The starting design is a nanobody modelled against YtxJ, a bacillithiol system protein from an unclassified Bacteroidota bacterium. Residues are numbered sequentially along each chain, not by an antibody scheme.

Target, possibly one domain of the protein: MKWIEINNTRELEQFLANADKTQPLIIFKHSTRCSVSRMSKQLFEGEWKNDKEVYLINVVENRETSNSVASKFGIQHESPQILVIKNGRCIYDASHSMIDANTVSGYM

Starting nanobody: QVQLQESGGGLVQPGGSLRLSCAASGTTVGENWMGWYRQAPGKERELVASIFRDGDTVYAESVEGRFTISRDNVKNTLYLQMNSLKPEDTAMYYCRDEFEDSWGQGTQVTVSS

The nanobody's CDR2 lies across two target helices. Its Phe52 and Val58 rest on the one bearing Glu13, Leu16 and Ala17, while its Asp54 and Asp56 form salt bridges with Lys72 on the other. Trp33, in CDR1, sits against the target's Leu16, Lys21, Phe73 and Gly88. In CDR3, Glu98 pairs with the target's Lys21 and Glu100 with its Arg89. The framework contributes too, with Leu47 against the target's Ala17.

Every structure and outcome here is a computed prediction, and no binding was measured. Each variant is made from the running best, initially the starting design, and compared with it. Edited residues always belong to the nanobody.

Q: What happens when Phe52 to Arg is combined with Val58 to His, both in CDR2?

A: The modelled interaction gets much weaker, and the nanobody has no reliable placement. Phe52 lay against the target's Glu13, Leu16 and Lys72, and Val58 against Glu13 and Ala17. Polar replacements probably suit this hydrophobic packing poorly, and arginine brings positive charge near Lys72.

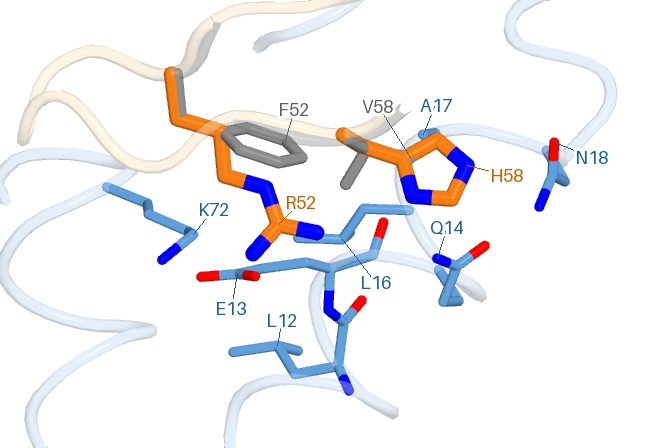
Phe52 to Arg and Val58 to His, laid onto the earlier pose near the target's Glu13, Leu16, Ala17 and Lys72, with old side chains gray, new ones orange and target residues blue. Dashes in these pictures mark polar contacts in a single prediction; the text goes by what most predictions agree on, which may be fewer bonds.

Q: How does CDR2 take Arg53 to Tyr with Val58 to Phe?

A: The pair is predicted to be very harmful. Arg53 leaned on the target's Lys72, and Val58 on its Glu13 and Ala17. A phenyl ring may be too large for the valine's place against the helix, but with no dependable pose, either edit could be responsible.

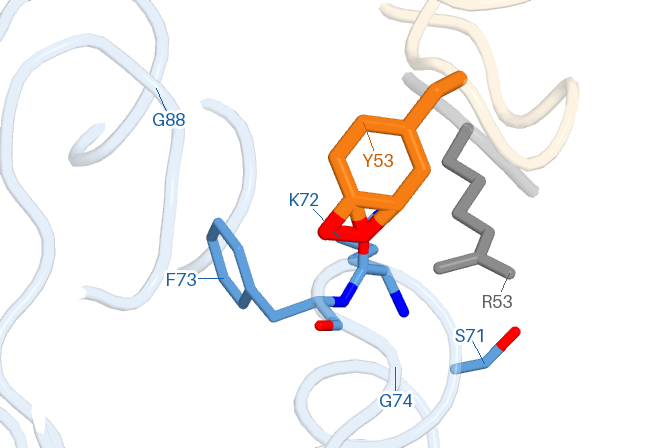
Arg53 to Tyr beside the target's Ser71, Lys72, Phe73 and Gly74.

Q: What about Val58 to Lys in CDR2 with Glu98 to Tyr in CDR3?

A: Predicted binding falls sharply, and the complex becomes uncertain. Lysine might seem a match for the target's Glu13, but it replaces a compact side chain that also covered Ala17. Tyrosine, meanwhile, cannot keep Glu98's salt bridge to the target's Lys21. Both losses are plausible causes.

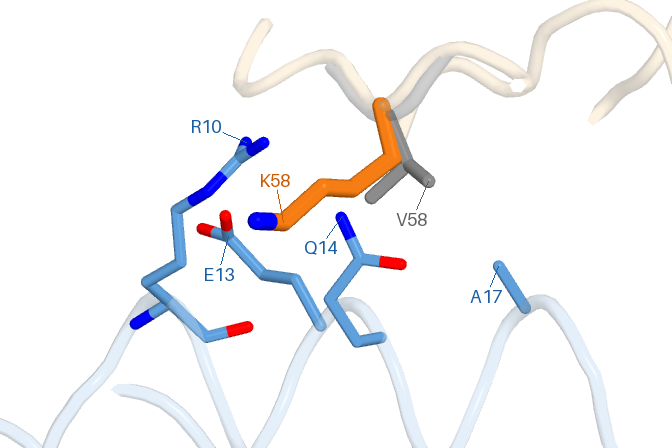
Val58 to Lys, laid onto the earlier pose near the target's Arg10, Glu13, Gln14 and Ala17.

Q: What follows from Ser50 to Arg and Asp56 to Met, both in CDR2?

A: The modelled interaction is far weaker, with no clear binding position. Ser50 only grazed the target's Ala17, yet that need not mean there is room for arginine. Methionine removes a negative charge near the target's Glu13, along with the salt bridge to Lys72.

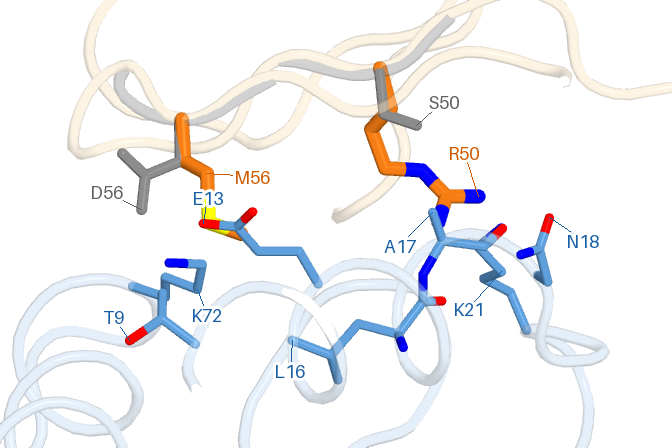
Ser50 to Arg and Asp56 to Met, laid onto the earlier pose near the target's Glu13, Ala17 and Lys72.

Q: What does Asp101 to Trp do on its own in CDR3?

A: It is predicted to be harmful. Aspartate rested against the target's Asn87. Tryptophan keeps that contact, adds a hydrogen bond to it and reaches the target's Lys21 and Thr22. These contacts do not explain the decline, a reminder that touching more of the target need not improve a design.

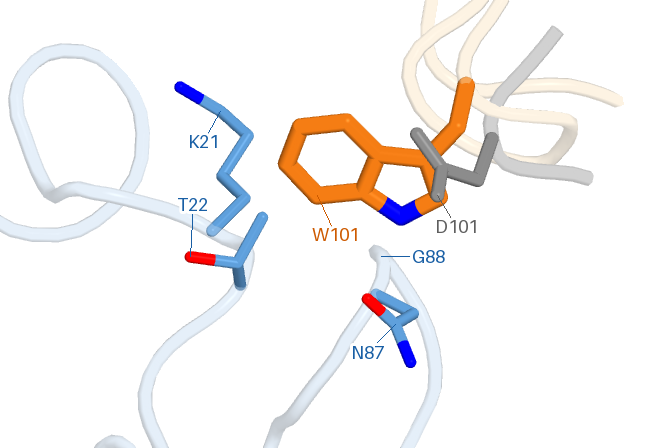
Asp101 to Trp among the target's Lys21, Thr22, Asn87 and Gly88.

Q: How does Trp33 to Tyr in CDR1 fare alongside Asp54 to Gln in CDR2?

A: The modelled interaction weakens greatly, leaving no trustworthy pose. Trp33 spanned the target's Leu16, Lys21, Phe73 and Gly88, a patch that a smaller ring may cover less well. Asp54 made a hydrogen bond to the target's Ser71 and a salt bridge to Lys72, and neutral glutamine cannot supply the latter.

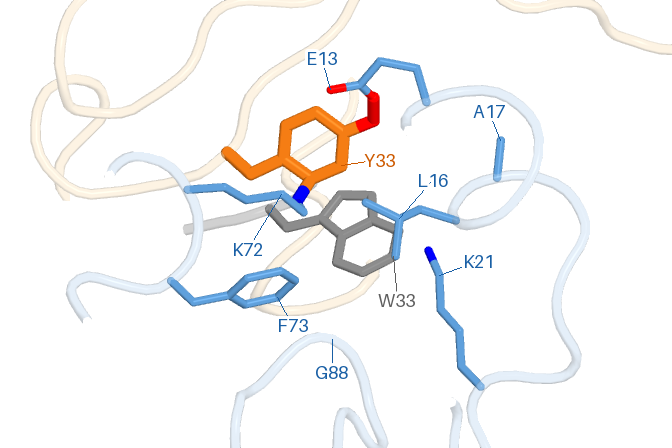
Trp33 to Tyr beside the target's Leu16, Lys21, Phe73 and Gly88.

Q: What comes of Ser50 to Thr with Asp54 to Glu in CDR2?

A: The modelled interaction gets stronger, and this variant becomes the running best. Threonine, like serine, only brushes the target's Ala17. Glutamate keeps the salt bridge to the target's Lys72, though it loses the hydrogen bond to Ser71 and approaches the similarly charged Glu13. Both edits carry forward, although the contacts leave the gain unexplained.

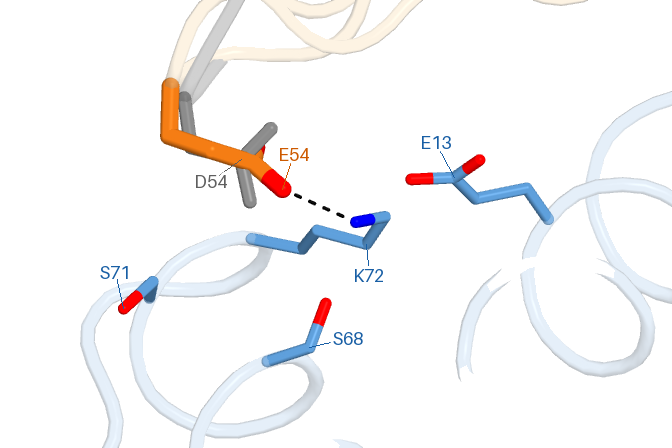
Asp54 to Glu near the target's Glu13, Ser68, Ser71 and Lys72.

Q: How does CDR3 respond to Glu98 to His with Phe99 to Tyr?

A: Together they are predicted to be very harmful, and the nanobody's position becomes unclear. In the running best, Glu98 lies against the target's Lys21 and Phe99 against its Arg89. Histidine gives up the negative charge beside the lysine, while tyrosine adds a hydroxyl to the ring.

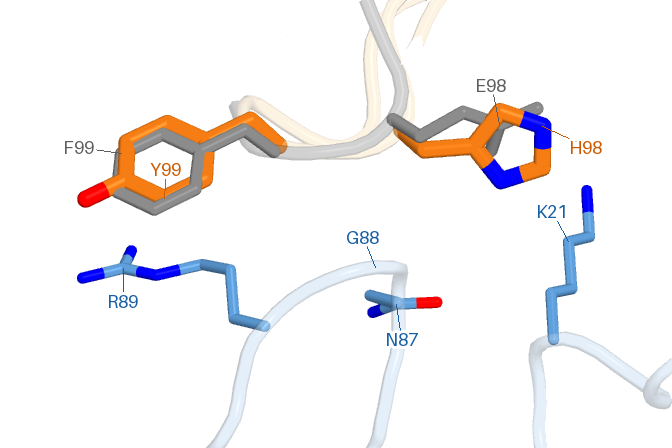
Glu98 to His and Phe99 to Tyr near the target's Lys21, Gly88 and Arg89.

Q: And Phe99 to Tyr alone?

A: This edit is predicted to be harmless but no real help, so the running best keeps phenylalanine. Tyrosine still lies against the target's Arg89 and shows a backbone hydrogen bond to it, as Phe99 did at the start. The previous decline therefore seems to come from His98, alone or in combination.

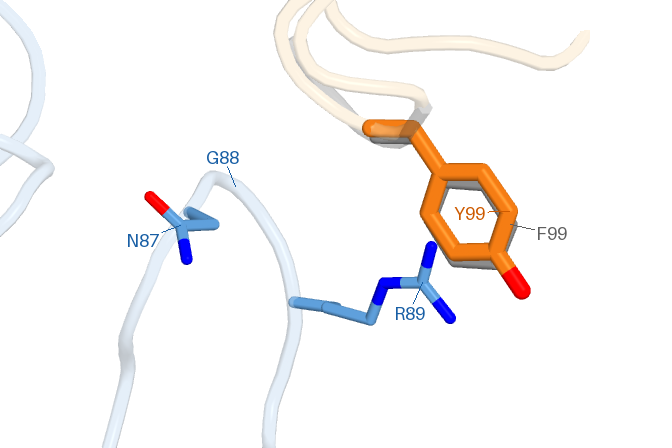
Phe99 to Tyr beside the target's Asn87, Gly88 and Arg89.

Q: What is the effect of Asp101 to Thr in CDR3?

A: It is predicted to be helpful, and joins the running best. Aspartate had only a faint contact with the target's Asn87 by this stage, whereas threonine settles against it. Given the result with tryptophan, this loop seems to suit a small, uncharged neighbour better than a bulky one.

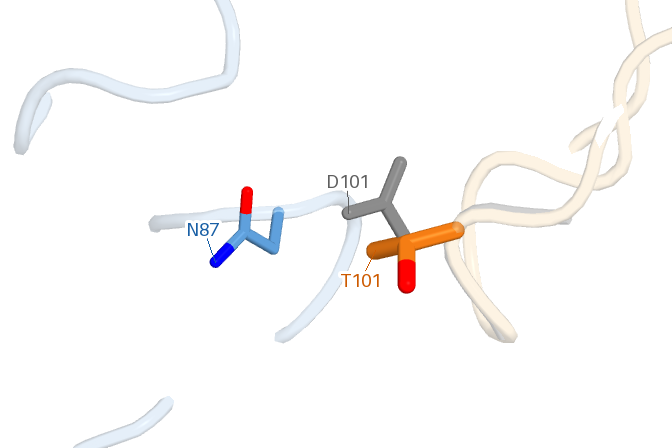
Asp101 to Thr beside the target's Asn87.

Q: Where do Glu54 to Asp in CDR2 and Phe99 to Asp in CDR3 lead?

A: They lead to a much weaker modelled interaction, without a settled pose. Glu54 paired with the target's Lys72, as aspartate did in the starting design, so suspicion falls more on position 99. An acid could in principle pair with the target's Arg89, but it lacks the broad ring that lay against that residue.

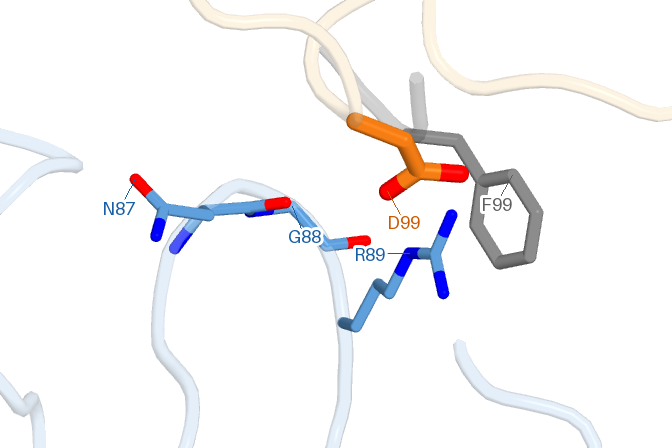
Phe99 to Asp, laid onto the earlier pose near the target's Asn87, Gly88 and Arg89.

Q: What if CDR2 receives Arg53 to Thr and Asp56 to Lys?

A: Predicted binding drops steeply, and no reliable complex emerges. Arg53 was only skimming the target from Ser71 to Gly74. Asp56 sat between the target's Glu13 and Lys72, so reversing its charge might attract the former while repelling the latter. Neither edit's share can be separated.

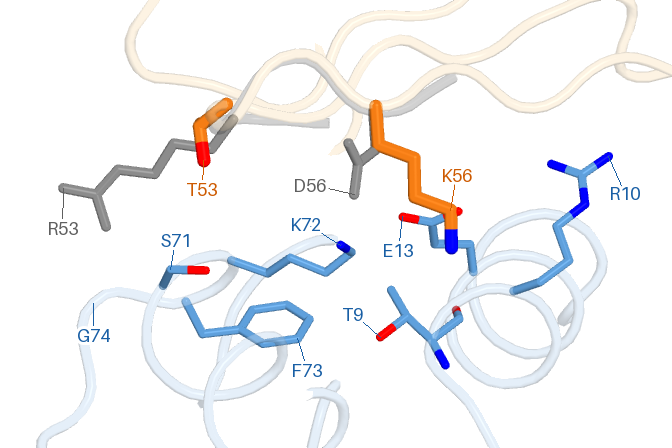
Arg53 to Thr and Asp56 to Lys, laid onto the earlier pose near the target's Glu13, Ser71 and Lys72.

Q: How do Arg53 to Asp in CDR2 and Phe99 to Trp in CDR3 work together?

A: The combination is predicted to be very harmful. Asp53 finds no lasting contact, and Trp99 rests on the target's Arg89 without the backbone hydrogen bond. The nanobody's Leu47, Thr50 and Val58 gain contacts, but its Trp33 loses the target's Lys21 and its Phe52 loses Lys72. The whole interface appears to shift unfavorably.

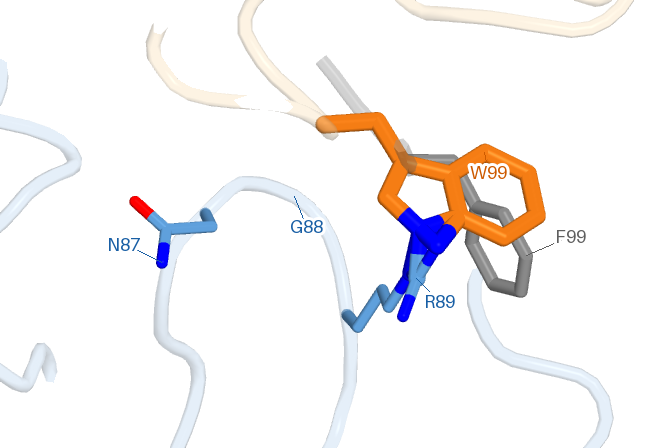
Phe99 to Trp beside the target's Asn87, Gly88 and Arg89.

Q: What happens at the same positions with Arg53 to Thr and Phe99 to Thr?

A: The modelled interaction again gets far weaker. Thr53 makes no consistent contact, Thr99 touches the target's Arg89 but lacks the backbone hydrogen bond, and the nanobody's Trp33 parts from the target's Lys21. Arg53 may matter more than its light contact suggests, or a phenylalanine-sized ring may help position CDR3.

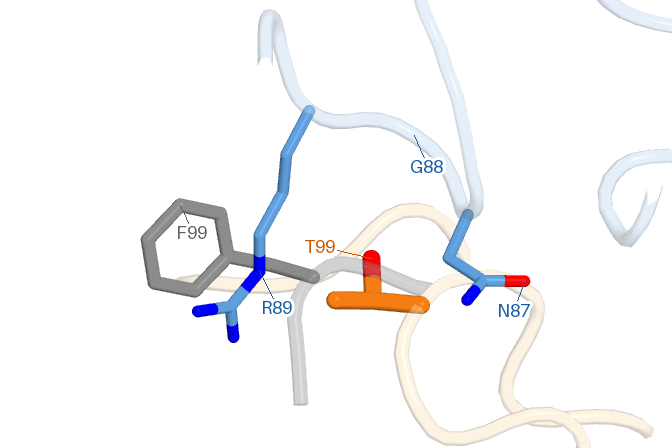
Phe99 to Thr beside the target's Asn87, Gly88 and Arg89.

Q: What is the result of Phe52 to Ser with Val replacing its CDR2 neighbour, Arg53 to Val?

A: A large loss is predicted, and the pose is no longer dependable. Phe52 bridged the target's helices through Glu13, Leu16 and Lys72, a span serine is too small to cover. That seems the likelier cause, though Arg53's light contact near the target's Lys72 is also at stake.

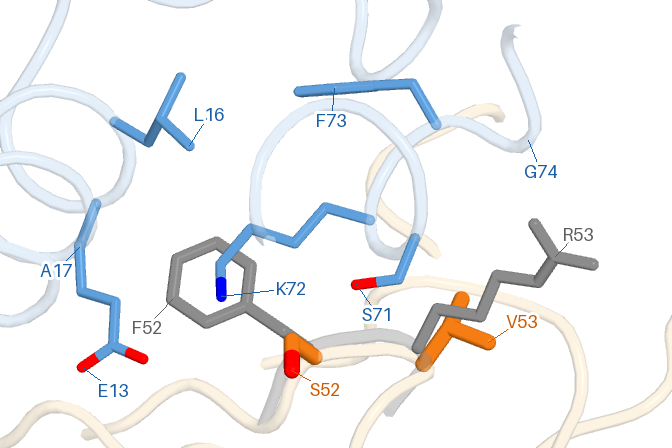
Phe52 to Ser and Arg53 to Val, laid onto the earlier pose near the target's Glu13, Leu16 and Lys72.

Q: How does Glu54 to Asp in CDR2 fare with Glu98 to Gln in CDR3?

A: The modelled interaction becomes much weaker, with the nanobody's placement in doubt. Position 54 stays acidic and could still pair with the target's Lys72. Glutamine keeps the shape of Glu98 but not its charge, which suggests that an acid matters beside the target's Lys21, even though the running best shows no salt bridge there.

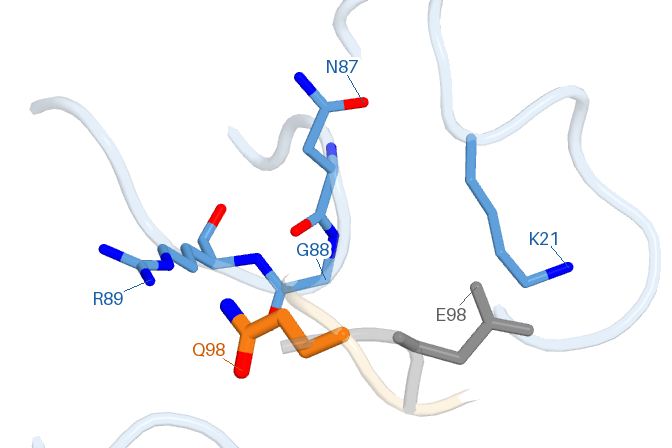
Glu98 to Gln, laid onto the earlier pose near the target's Lys21, Gly88 and Arg89.

Q: What do Trp33 to Tyr in CDR1 and Thr50 to Tyr in CDR2 bring?

A: They are predicted to be very harmful, and give no convincing pose. Tyrosine shrinks the ring that covered the target's Leu16 and Phe73, while at position 50 it adds bulk near the target's Ala17. A gap, crowding or both could account for the result.

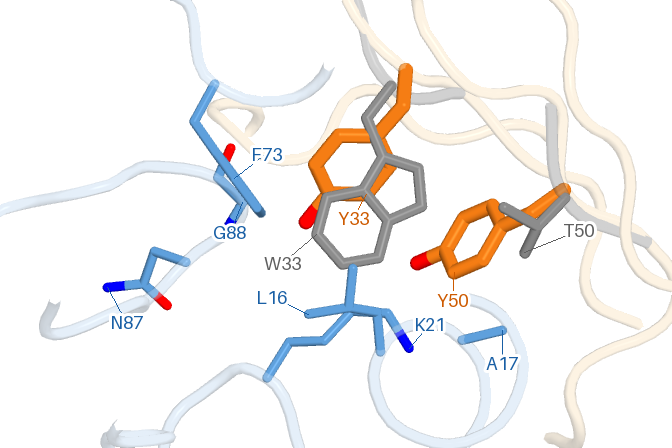
Trp33 to Tyr and Thr50 to Tyr, laid onto the earlier pose near the target's Leu16, Ala17, Lys21 and Phe73.

Q: What happens with Glu54 to Asp and Asp56 to Gly, both in CDR2?

A: The modelled interaction gets stronger, and both edits enter the running best. Asp54 keeps the salt bridge to the target's Lys72 and forms hydrogen bonds to Ser68 and Ser71, though it remains near Glu13. Glycine gives up its predecessor's salt bridge but removes a negative charge beside Glu13. The nanobody's Thr50 now rests on the target's Ala17, and its Arg53 on Lys72. Less repulsion and a better-seated loop may both contribute, but neither edit was tried alone.

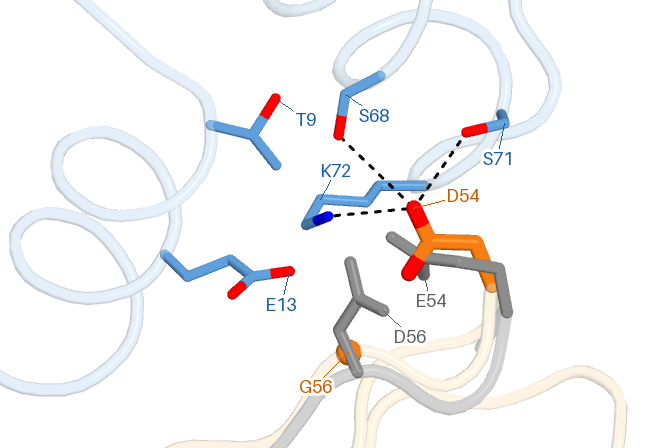
Glu54 to Asp and Asp56 to Gly near the target's Glu13, Ser68, Ser71 and Lys72.

That variant is the best overall, with a confidently modelled interface and much stronger predicted binding than the start. Since position 54 has returned to aspartate, its net edits are Ser50 to Thr, Asp56 to Gly and Asp101 to Thr.

Final nanobody: QVQLQESGGGLVQPGGSLRLSCAASGTTVGENWMGWYRQAPGKERELVATIFRDGGTVYAESVEGRFTISRDNVKNTLYLQMNSLKPEDTAMYYCRDEFETSWGQGTQVTVSS

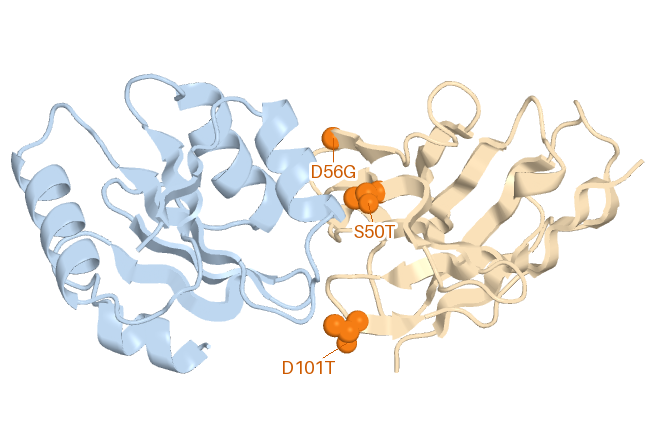
The whole final complex, with the target pale blue, the nanobody pale orange and the side chains that differ from the start as orange spheres.

Against this target, the predictions favor an aromatic core, with the nanobody's Trp33 over the target's Leu16 and Phe73 and its Phe52 between the helices. Beside the target's Ala17, they favor compact side chains such as Thr50 and Val58. Position 54 does well as an acid paired with the target's Lys72, and in the best design it has glycine nearby at 56, easing the concentration of negative charge near the target's Glu13. In CDR3, the favored pattern is Glu98 by the target's Lys21, phenylalanine or tyrosine at 99 and the unedited Glu100 by Arg89, and a small threonine at 101 against Asn87.

The predictions argue against shrinking the core rings, putting bulky or positive side chains at 50, 56 or 58, removing the acid at 54 or 98, replacing Arg53, or placing tryptophan at 101. Only the last of these was tested alone, so the other warnings remain inferences from paired edits.